Nanobody replacements at the surface of a Dabb family protein

The target, a Dabb family protein from Flavobacteriaceae: MEKTNNIEEKFIHLVYFWLKHPENTNDRKAFEQAMQKFLNTTKFAHNKHFGKPAATKRPVVDDSYTYCLKVTFKDIDEHNNYQIEPAHKLFIEEAKPLWERVLIYDSEM

The starting binder, a nanobody of 124 residues: QVQLVESGGGLVQPGGSLRLSCAASGFTESIGTVAWFRQAPGKEREGVSWLMKSWDFTTYVDSVKDRFTISRHNANNTVYLQMNMLKPEDTAIYYCAAIRKGRFSIREEDYDYWGQGTQVTVSS

In silico complex, binder last:
């Protein structure tokens, strides 16, 4: 399998965020700025994706979230370092006033 | 299956303090967030405080910020709400609630498990 040669794809961390006020452009800018700062600072995350619901219109697609973060790690130790990193803690403090819901899944080959 | 039991409610004078306890039993490792909600007489139930076990963070409704503290004691699967500088408007039935692991929400409709409630009365 071609992807098994890329260690960073073996551990995937997915987070979905729902903002309290997804229509508020100032809140969106604040969240995006906090996330961009975090993603530029973290030492442990690879293959980063930060996005919004795609423009797909299929009924089976849940597009209710505001933002999606996907990052990969080479192993669980890197994941654990990411979680306690000062940059990650700062992001949580900056962003938590803005969100109302969060959903997290971790997946491993 | 998770069961939540609140305790620690009672009658207190304005300016006083109470500590509420929420003891969890059953499949407690499946809990991701514990929250306190309250319902005052004649009002809709509102969120008070939330503790997400993942990211180890807490948040509060503005009206109780700096007066209430939510905390967790892992050894006994108990979440506490320390309520200081209590006011008559804090009078309510306080409910402990929980949502499954990997989840956080401020919205009461997202909560899977609920306690029976404990009465807090701040005399005026």
């Amino acid at each position: 399998m071609e992807k098994t040669n890329n260690i960073e794809e073996k551990f995937i961390h997915l987070v979905y965020f729902w903002l309290k006020h997804p229509e508020n452009t100032n809140d969106r800018k604040a969240f995006e700025q906090a996330m961009q700062k975090f993603l530029n600072t973290t030492k442990f995350a690879h293959n980063k994706h930060f996005g919004k619901p795609a423009a797909t219109k299929r009924p089976v697609v849940d597009d209710s979230y505001t933002y999606c973060l996907k990052v990969t790690f080479k192993d669980i130790d890197e994941h654990n370092n990411y979680q306690i990193e000062p940059a990650h803690k700062l992001f949580i403090e900056e962003a938590k006033p803005l969100w109302e819901r969060v959903l997290i899944y971790d997946s491993e080959m | 299956q998770v069961q939540l039991v609140e305790s620690g409610g009672g009658l207190v004078q304005p300016g006083g303090s109470l500590r509420l306890s929420c003891a969890a039993s059953g499949f407690t490792e499946s809990i991701g967030t514990v929250a306190w909600f309250r319902q005052a007489p004649g009002k809709e139930r509102e969120g008070v405080s939330w503790l997400m076990k993942s990211w180890d963070f807490t948040t509060y409704v503005d009206s109780v910020k700096d007066r209430f503290t939510i905390s967790r004691h892992n050894a006994n699967n108990t979440v506490y709400l320390q309520m200081n500088m209590l006011k008559p408007e804090d009078t309510a039935i306080y409910y402990c609630a929980a949502i499954r692991k990997g989840r956080f929400s401020i919205r009461e409709e997202d909560y899977d498990y609920w306690g029976q409630g404990t009465q807090v009365t701040v005399s005026s």

The site combines a helical stretch of the target (Gln83, His88, Ile92 and Lys96), a strand running from Glu100 to Tyr105, and the loop residues Lys20 and Trp99. The binder's CDR2 loop meets the helical side, while its CDR3 loop pairs with the strand through backbone hydrogen bonds. Numbering is sequential along each chain and follows no antibody scheme.

All structures and binding effects here are predictions; none come from measurements. Each trial makes one replacement in the template, the best design so far, which is initially the starting binder.

The first trial is Trp55→Asp in CDR2. The tryptophan hydrogen-bonds to target Gln83 and nestles among target His88, Ile92, Trp99, Val102 and Ile104. The binder bearing Trp55→Asp is predicted to engage the target far less tightly than the template does. No reliable bound arrangement emerges. A short, charged side chain probably cannot fill this largely nonpolar pocket, and burying it would be costly.

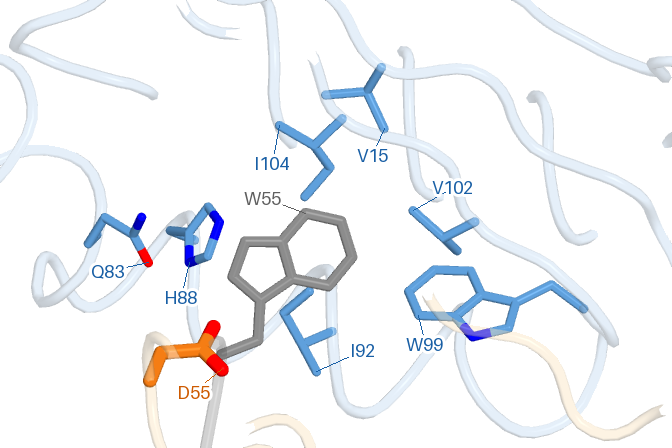
Trp55→Asp, with the old side chain in gray, the new one in orange, and target residues including Gln83, His88 and Trp99 in blue. The close-ups each come from a single predicted structure, whose polar contacts are dashed; the text counts only contacts that most of the models share.

Trp55→Phe puts a different aromatic ring in place of the indole that reaches target Gln83 and the surrounding pocket. The binder with this replacement is predicted to underperform the template by a wide margin. Its placement on the target is again uncertain. Aromatic character alone seems insufficient, since phenylalanine is smaller and lacks the ring NH that can donate a hydrogen bond.

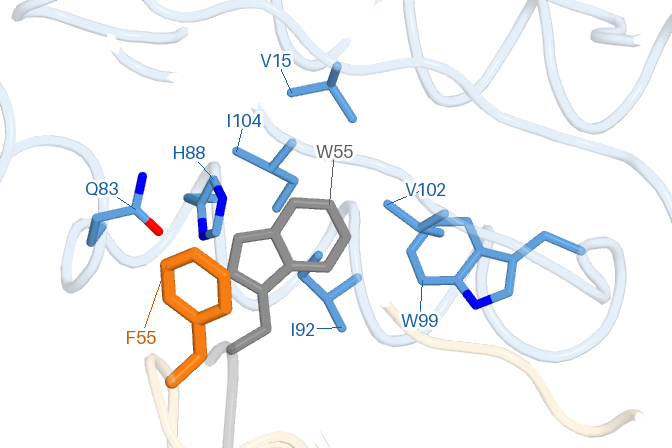
Trp55→Phe among target Gln83, His88, Ile92 and Trp99.

Phe104→Met changes a CDR3 residue that rests against target Trp99, Glu100 and Val102 and pairs its backbone with that valine. In the presence of Phe104→Met, modelled binding appears greatly diminished. Methionine keeps the backbone bond and touches target Val102 and Ile104, but leaves Trp99 and Glu100. Binder Ser105 and Arg107 gain polar interactions with target Glu100, which apparently cannot make up for the loss of a broad, flat ring.

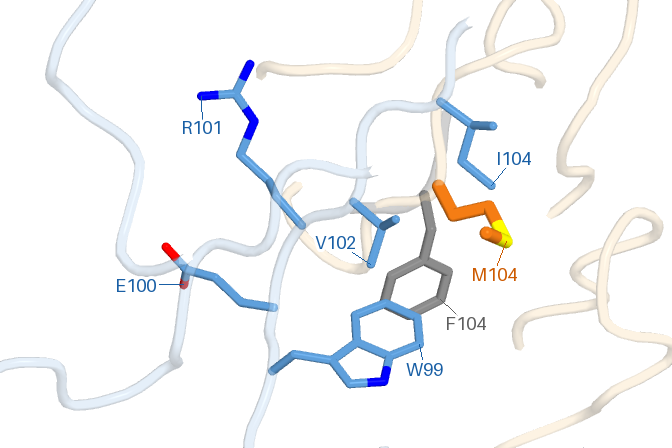
Phe104→Met beside target Trp99, Glu100, Val102 and Ile104.

Ser105→Lys alters the next binder residue, which only grazes target Glu100 and Arg101. Predicted binding by this variant trails far behind that of the template. No dependable pose is found, so contacts cannot explain the loss. A long, positive side chain may be hard to accommodate near target Arg101.

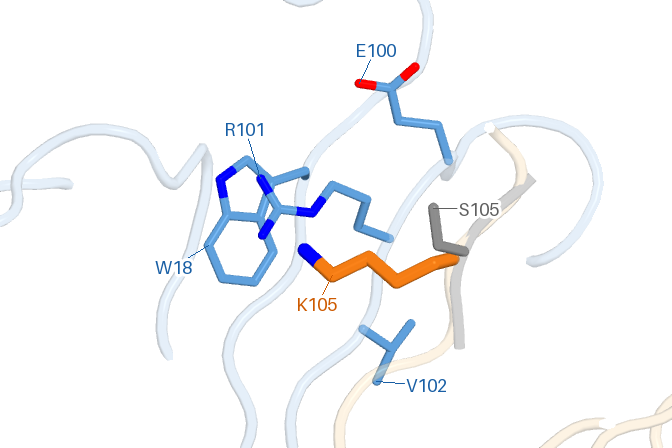
Ser105→Lys, overlaid on the template's pose, with target Trp18, Glu100 and Arg101.

Ser105→Trp puts a large, uncharged ring where the serine brushes target Glu100 and Arg101. Computation places it far below the template. This variant also lacks a trustworthy pose. Positive charge is therefore unlikely to be the whole problem, and both replacements may disturb a loop shape that serine supports.

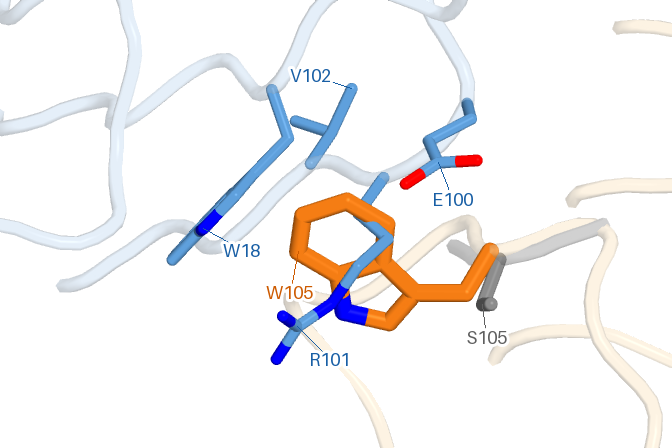
Ser105→Trp, overlaid on the template's pose, with target Trp18, Glu100 and Arg101.

Ile106→Lys replaces a CDR3 residue that leans on target Lys20 and Glu100 and shares a backbone hydrogen bond with the latter. The binder bearing it is expected to engage the target less tightly than the template does. The backbone bond survives, but the side-chain packing is gone, and no salt bridge to target Glu100 takes its place. The new lysine may prefer solvent to lying beside the like-charged target Lys20.

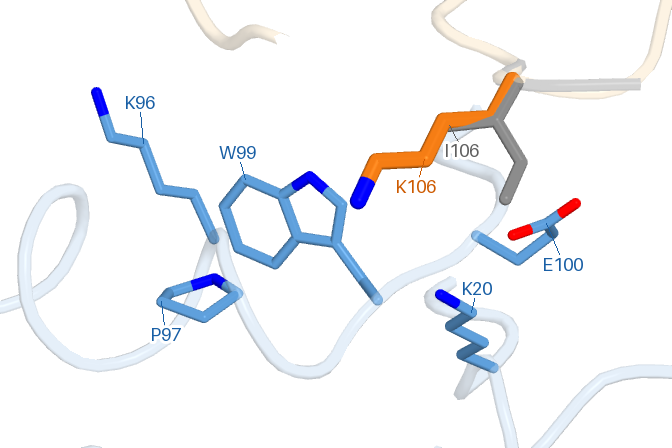
Ile106→Lys near target Lys20, Trp99 and Glu100.

Phe104→Tyr adds a hydroxyl to the ring that lies against target Trp99, Glu100 and Val102. The binder with Phe104→Tyr roughly matches the template in predicted binding, and phenylalanine stays. Tyrosine preserves those contacts and the backbone bond, and also reaches target Arg101. Set beside the methionine result, this suggests that the ring matters and the hydroxyl is merely tolerated.

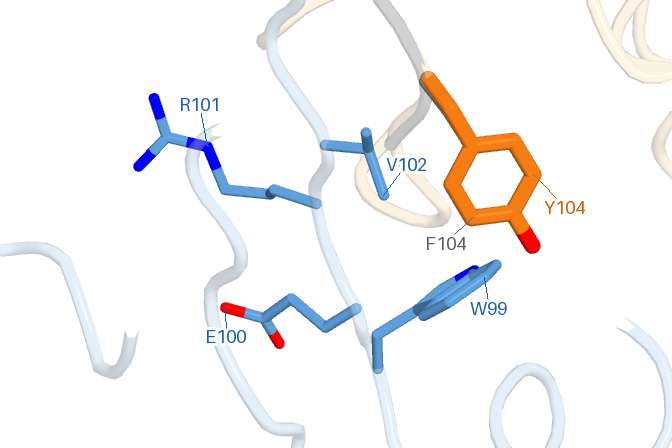
Phe104→Tyr with target Trp99, Glu100, Arg101 and Val102.

Gly102→Leu gives a side chain to a CDR3 residue whose backbone hydrogen-bonds to that of target Ile104. In its presence, computed binding appears sharply diminished. The leucine touches target Leu103, but the bond to target Ile104 disappears. Binder Arg103 now pairs with the backbone of target Val102, and binder Thr58 loses its backbone hydrogen bond to target Lys96. The added bulk seems to shift the strand pairing, with effects that reach CDR2.

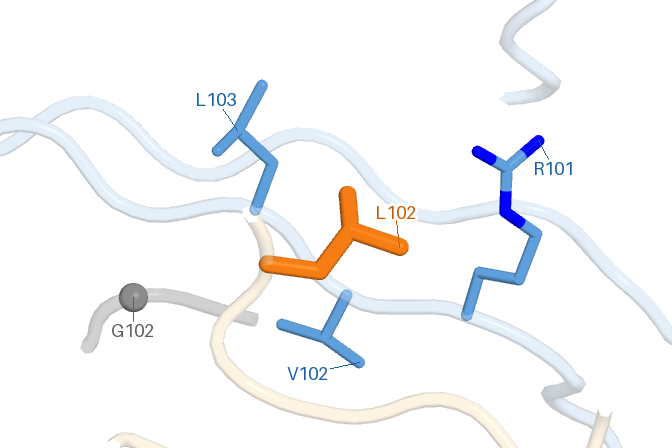
Gly102→Leu, with the template overlaid on the new pose, beside target Arg101, Val102 and Leu103.

Asp110→Ser removes the CDR3 carboxylate that forms a salt bridge with target Arg101. Predicted binding by the variant trails that of the template. Serine makes no lasting contact with the target, and binder Arg107 leaves target Arg101 and forms a salt bridge with target Glu100. That new pairing apparently does not repay the loss of the old one.

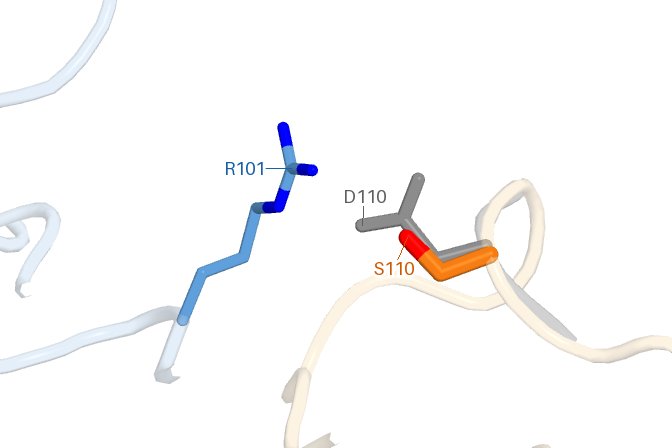
Asp110→Ser opposite target Arg101.

Arg107→Ser shortens a CDR3 side chain that lies across target Glu100 and Arg101, close to the latter's positive charge. The prediction places it below the template. Serine hydrogen-bonds to target Glu100 but gives up the packing. The surface covered by the long arginine is probably worth more than any relief from charge repulsion.

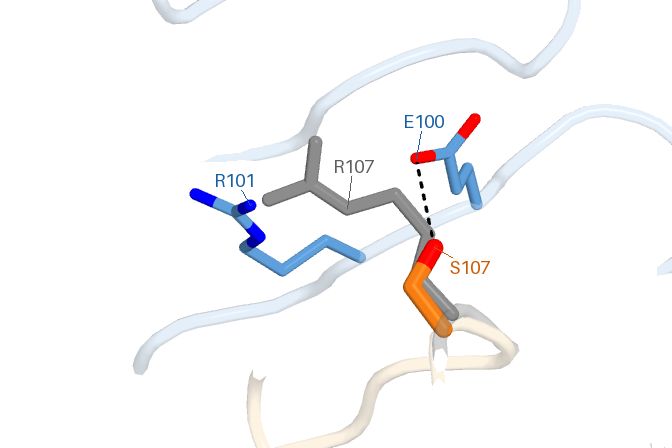
Arg107→Ser beside target Glu100 and Arg101.

Ser105→Gly removes the small side chain from the position that skims target Glu100 and Arg101. The binder bearing it is predicted to engage the target far less tightly than the template does. No convincing bound pose results. Crowding cannot account for this loss, which strengthens the inference that serine helps shape CDR3; glycine may leave the loop too flexible.

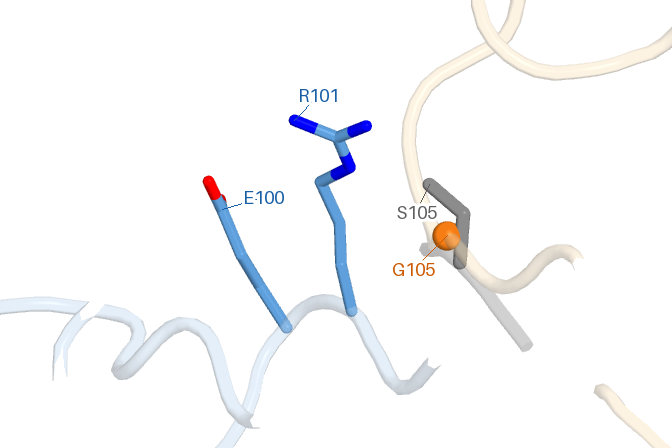
Ser105→Gly, overlaid on the template's pose, with target Glu100 and Arg101.

Ile106→Met exchanges the branched side chain touching target Lys20 and Glu100 for an unbranched one. The binder with Ile106→Met about matches the template in modelled binding, so isoleucine remains. Methionine retains the packing and the backbone bond to target Glu100. Given the lysine result, nonpolar character seems to count for more here than exact shape.

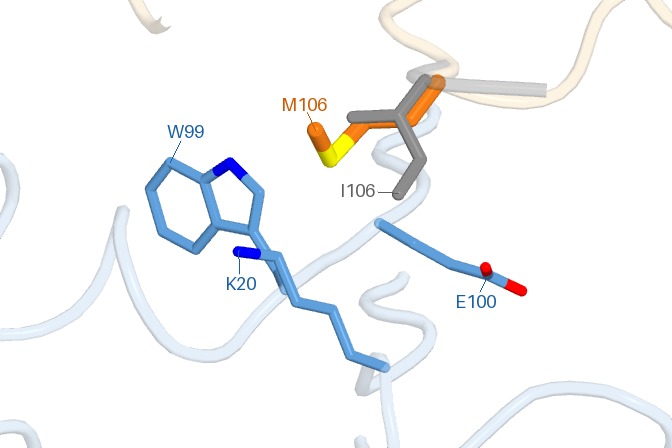
Ile106→Met near target Lys20, Trp99 and Glu100.

Arg103→Leu changes a CDR3 arginine that rests on target Leu103. In the presence of Arg103→Leu, predicted binding appears enhanced, and this variant becomes the template. The new leucine contacts target Arg101 as well as target Leu103. Binder Ser105 now settles against target Arg101, and binder Arg107 gains a salt bridge to target Glu100. Leucine plausibly suits its nonpolar neighbor while removing a positive charge near the target's arginine.

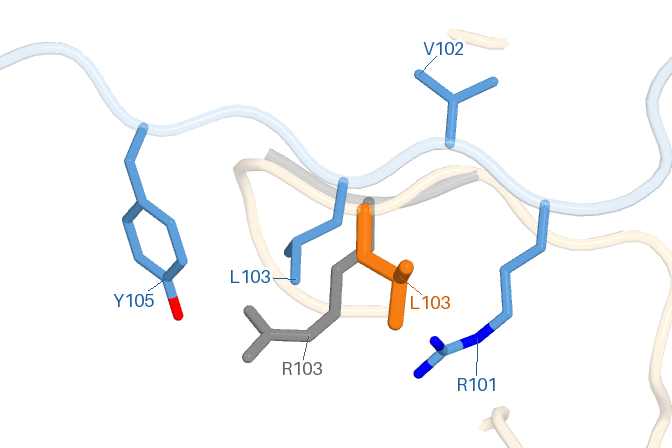
Arg103→Leu along target Arg101, Val102, Leu103 and Tyr105.

Asp110→Ser is now tried on the new template, where the aspartate still pairs with target Arg101. Computed binding by the variant falls short of the template's. Serine again finds no steady partner, and binder Ser105 and Arg107 both lose their packing against target Arg101. The salt bridge may hold that arginine where other binder residues can reach it.

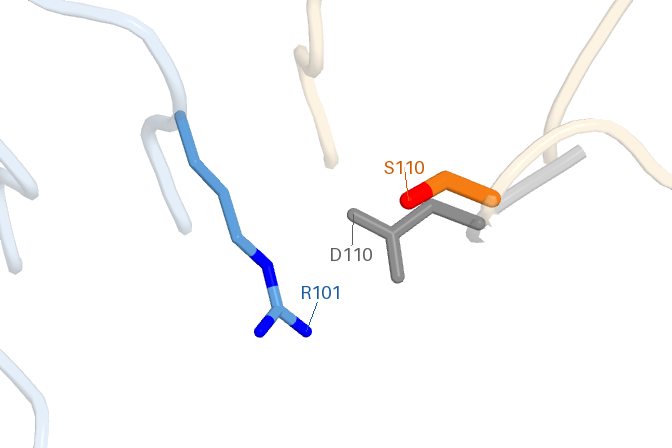
Asp110→Ser in the binder carrying Arg103→Leu, with target Arg101.

Ser105→Gly also returns, this time replacing a serine that sits against target Arg101. The prediction ranks it below the template. Glycine makes only glancing contact with target Glu100 and Arg101, and binder Arg107 no longer packs against either. The penalty is milder than before and a pose survives, perhaps because binder Leu103 helps anchor a more flexible loop.

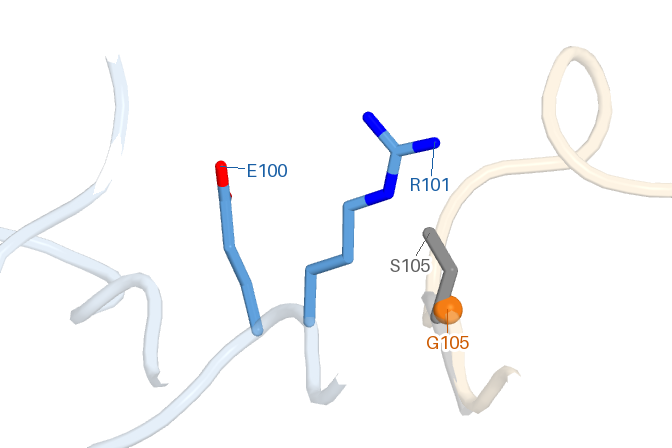
Ser105→Gly in the binder carrying Arg103→Leu, with target Glu100 and Arg101.

Phe57→Met changes a CDR2 ring that, in the current template, touches target Lys96 and Trp99. The binder bearing Phe57→Met is predicted to engage the target more tightly than the template does, and it becomes the template. Methionine keeps those contacts and reaches target Ile92, which phenylalanine touches in the starting binder. Some CDR3 packing lapses: binder Phe104 against target Glu100, and binder Ser105 and Arg107 against target Arg101. A flexible side chain may fit the helix better, though the contacts alone do not explain the net gain.

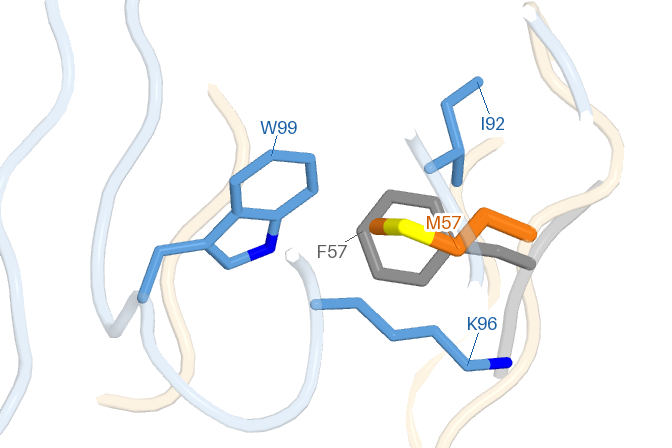
Phe57→Met beside target Ile92, Lys96 and Trp99.

Leu103→Trp enlarges the binder residue that spans target Arg101 and target Leu103. The binder with this replacement is predicted to roughly match the template, which keeps its leucine. Tryptophan adds contacts with target Trp18 and Val102, while binder Met52 reaches target Ile104 and binder Arg107 returns to target Arg101. The cost of accommodating the larger ring may offset the extra contact.

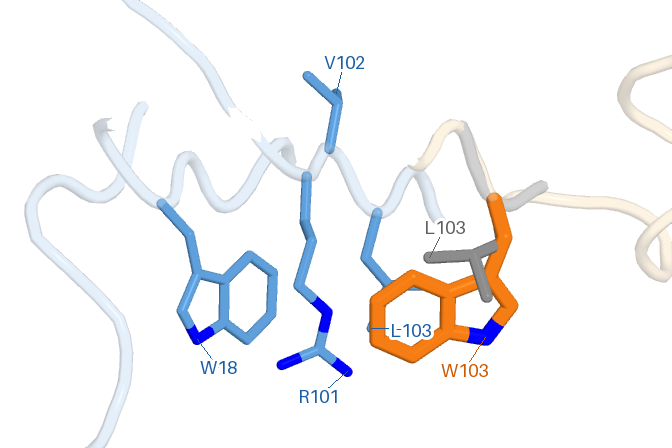
Binder Leu103→Trp with target Trp18, Arg101, Val102 and Leu103.

Arg107→Phe replaces an arginine that now lies against target Glu100 and forms a salt bridge with it, while remaining near target Arg101. In its presence, modelled binding appears essentially unaffected, and arginine stays. The ring covers target Glu100 and Arg101; binder Phe104 regains target Glu100, and binder Ile106 loses target Lys20. Packing and reduced repulsion may balance the lost salt bridge. Together with the serine result, this suggests that size matters more than charge here.

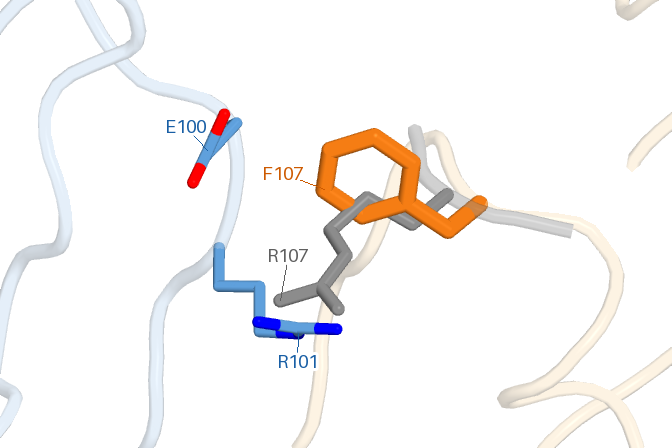
Arg107→Phe beside target Glu100 and Arg101.

The best design overall is Phe57→Met/Arg103→Leu. It is predicted to bind far better than the starting binder, and its interface is modelled with confidence.

Its sequence: QVQLVESGGGLVQPGGSLRLSCAASGFTESIGTVAWFRQAPGKEREGVSWLMKSWDMTTYVDSVKDRFTISRHNANNTVYLQMNMLKPEDTAIYYCAAIRKGLFSIREEDYDYWGQGTQVTVSS

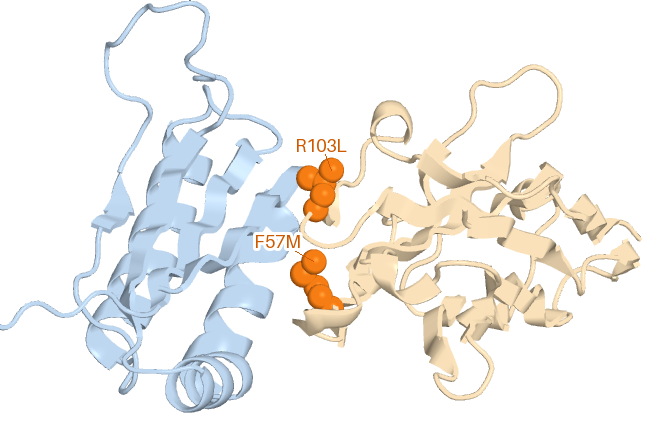
The whole final complex, with the target in pale blue, the binder in pale orange, and the Phe57→Met/Arg103→Leu side chains as orange spheres.

The predictions favor a binder that fills the pocket between the target's helical stretch and strand while pairing with the strand itself. In CDR2, that means tryptophan at position 55, supplying both bulk and a hydrogen bond to target Gln83, and methionine in preference to phenylalanine at 57, against target Ile92, Lys96 and Trp99.

In CDR3, binder positions 102, 104 and 106 carry the backbone pairing. The favored side chains are glycine at 102, an uncharged, hydrophobic leucine or tryptophan at 103, an aromatic phenylalanine or tyrosine at 104, serine at 105, and a nonpolar isoleucine or methionine at 106. Binder position 107 does best with something large enough to cover target Glu100, and position 110 with an aspartate to pair with target Arg101.

The predictions argue against shrinking binder residues 55 or 107, adding bulk at 102, losing the ring at 104, placing positive charge at 103 or 106, and removing the negative charge at 110. They also disfavor every replacement tried for binder Ser105, a reminder that a residue with little target contact is not necessarily free to change.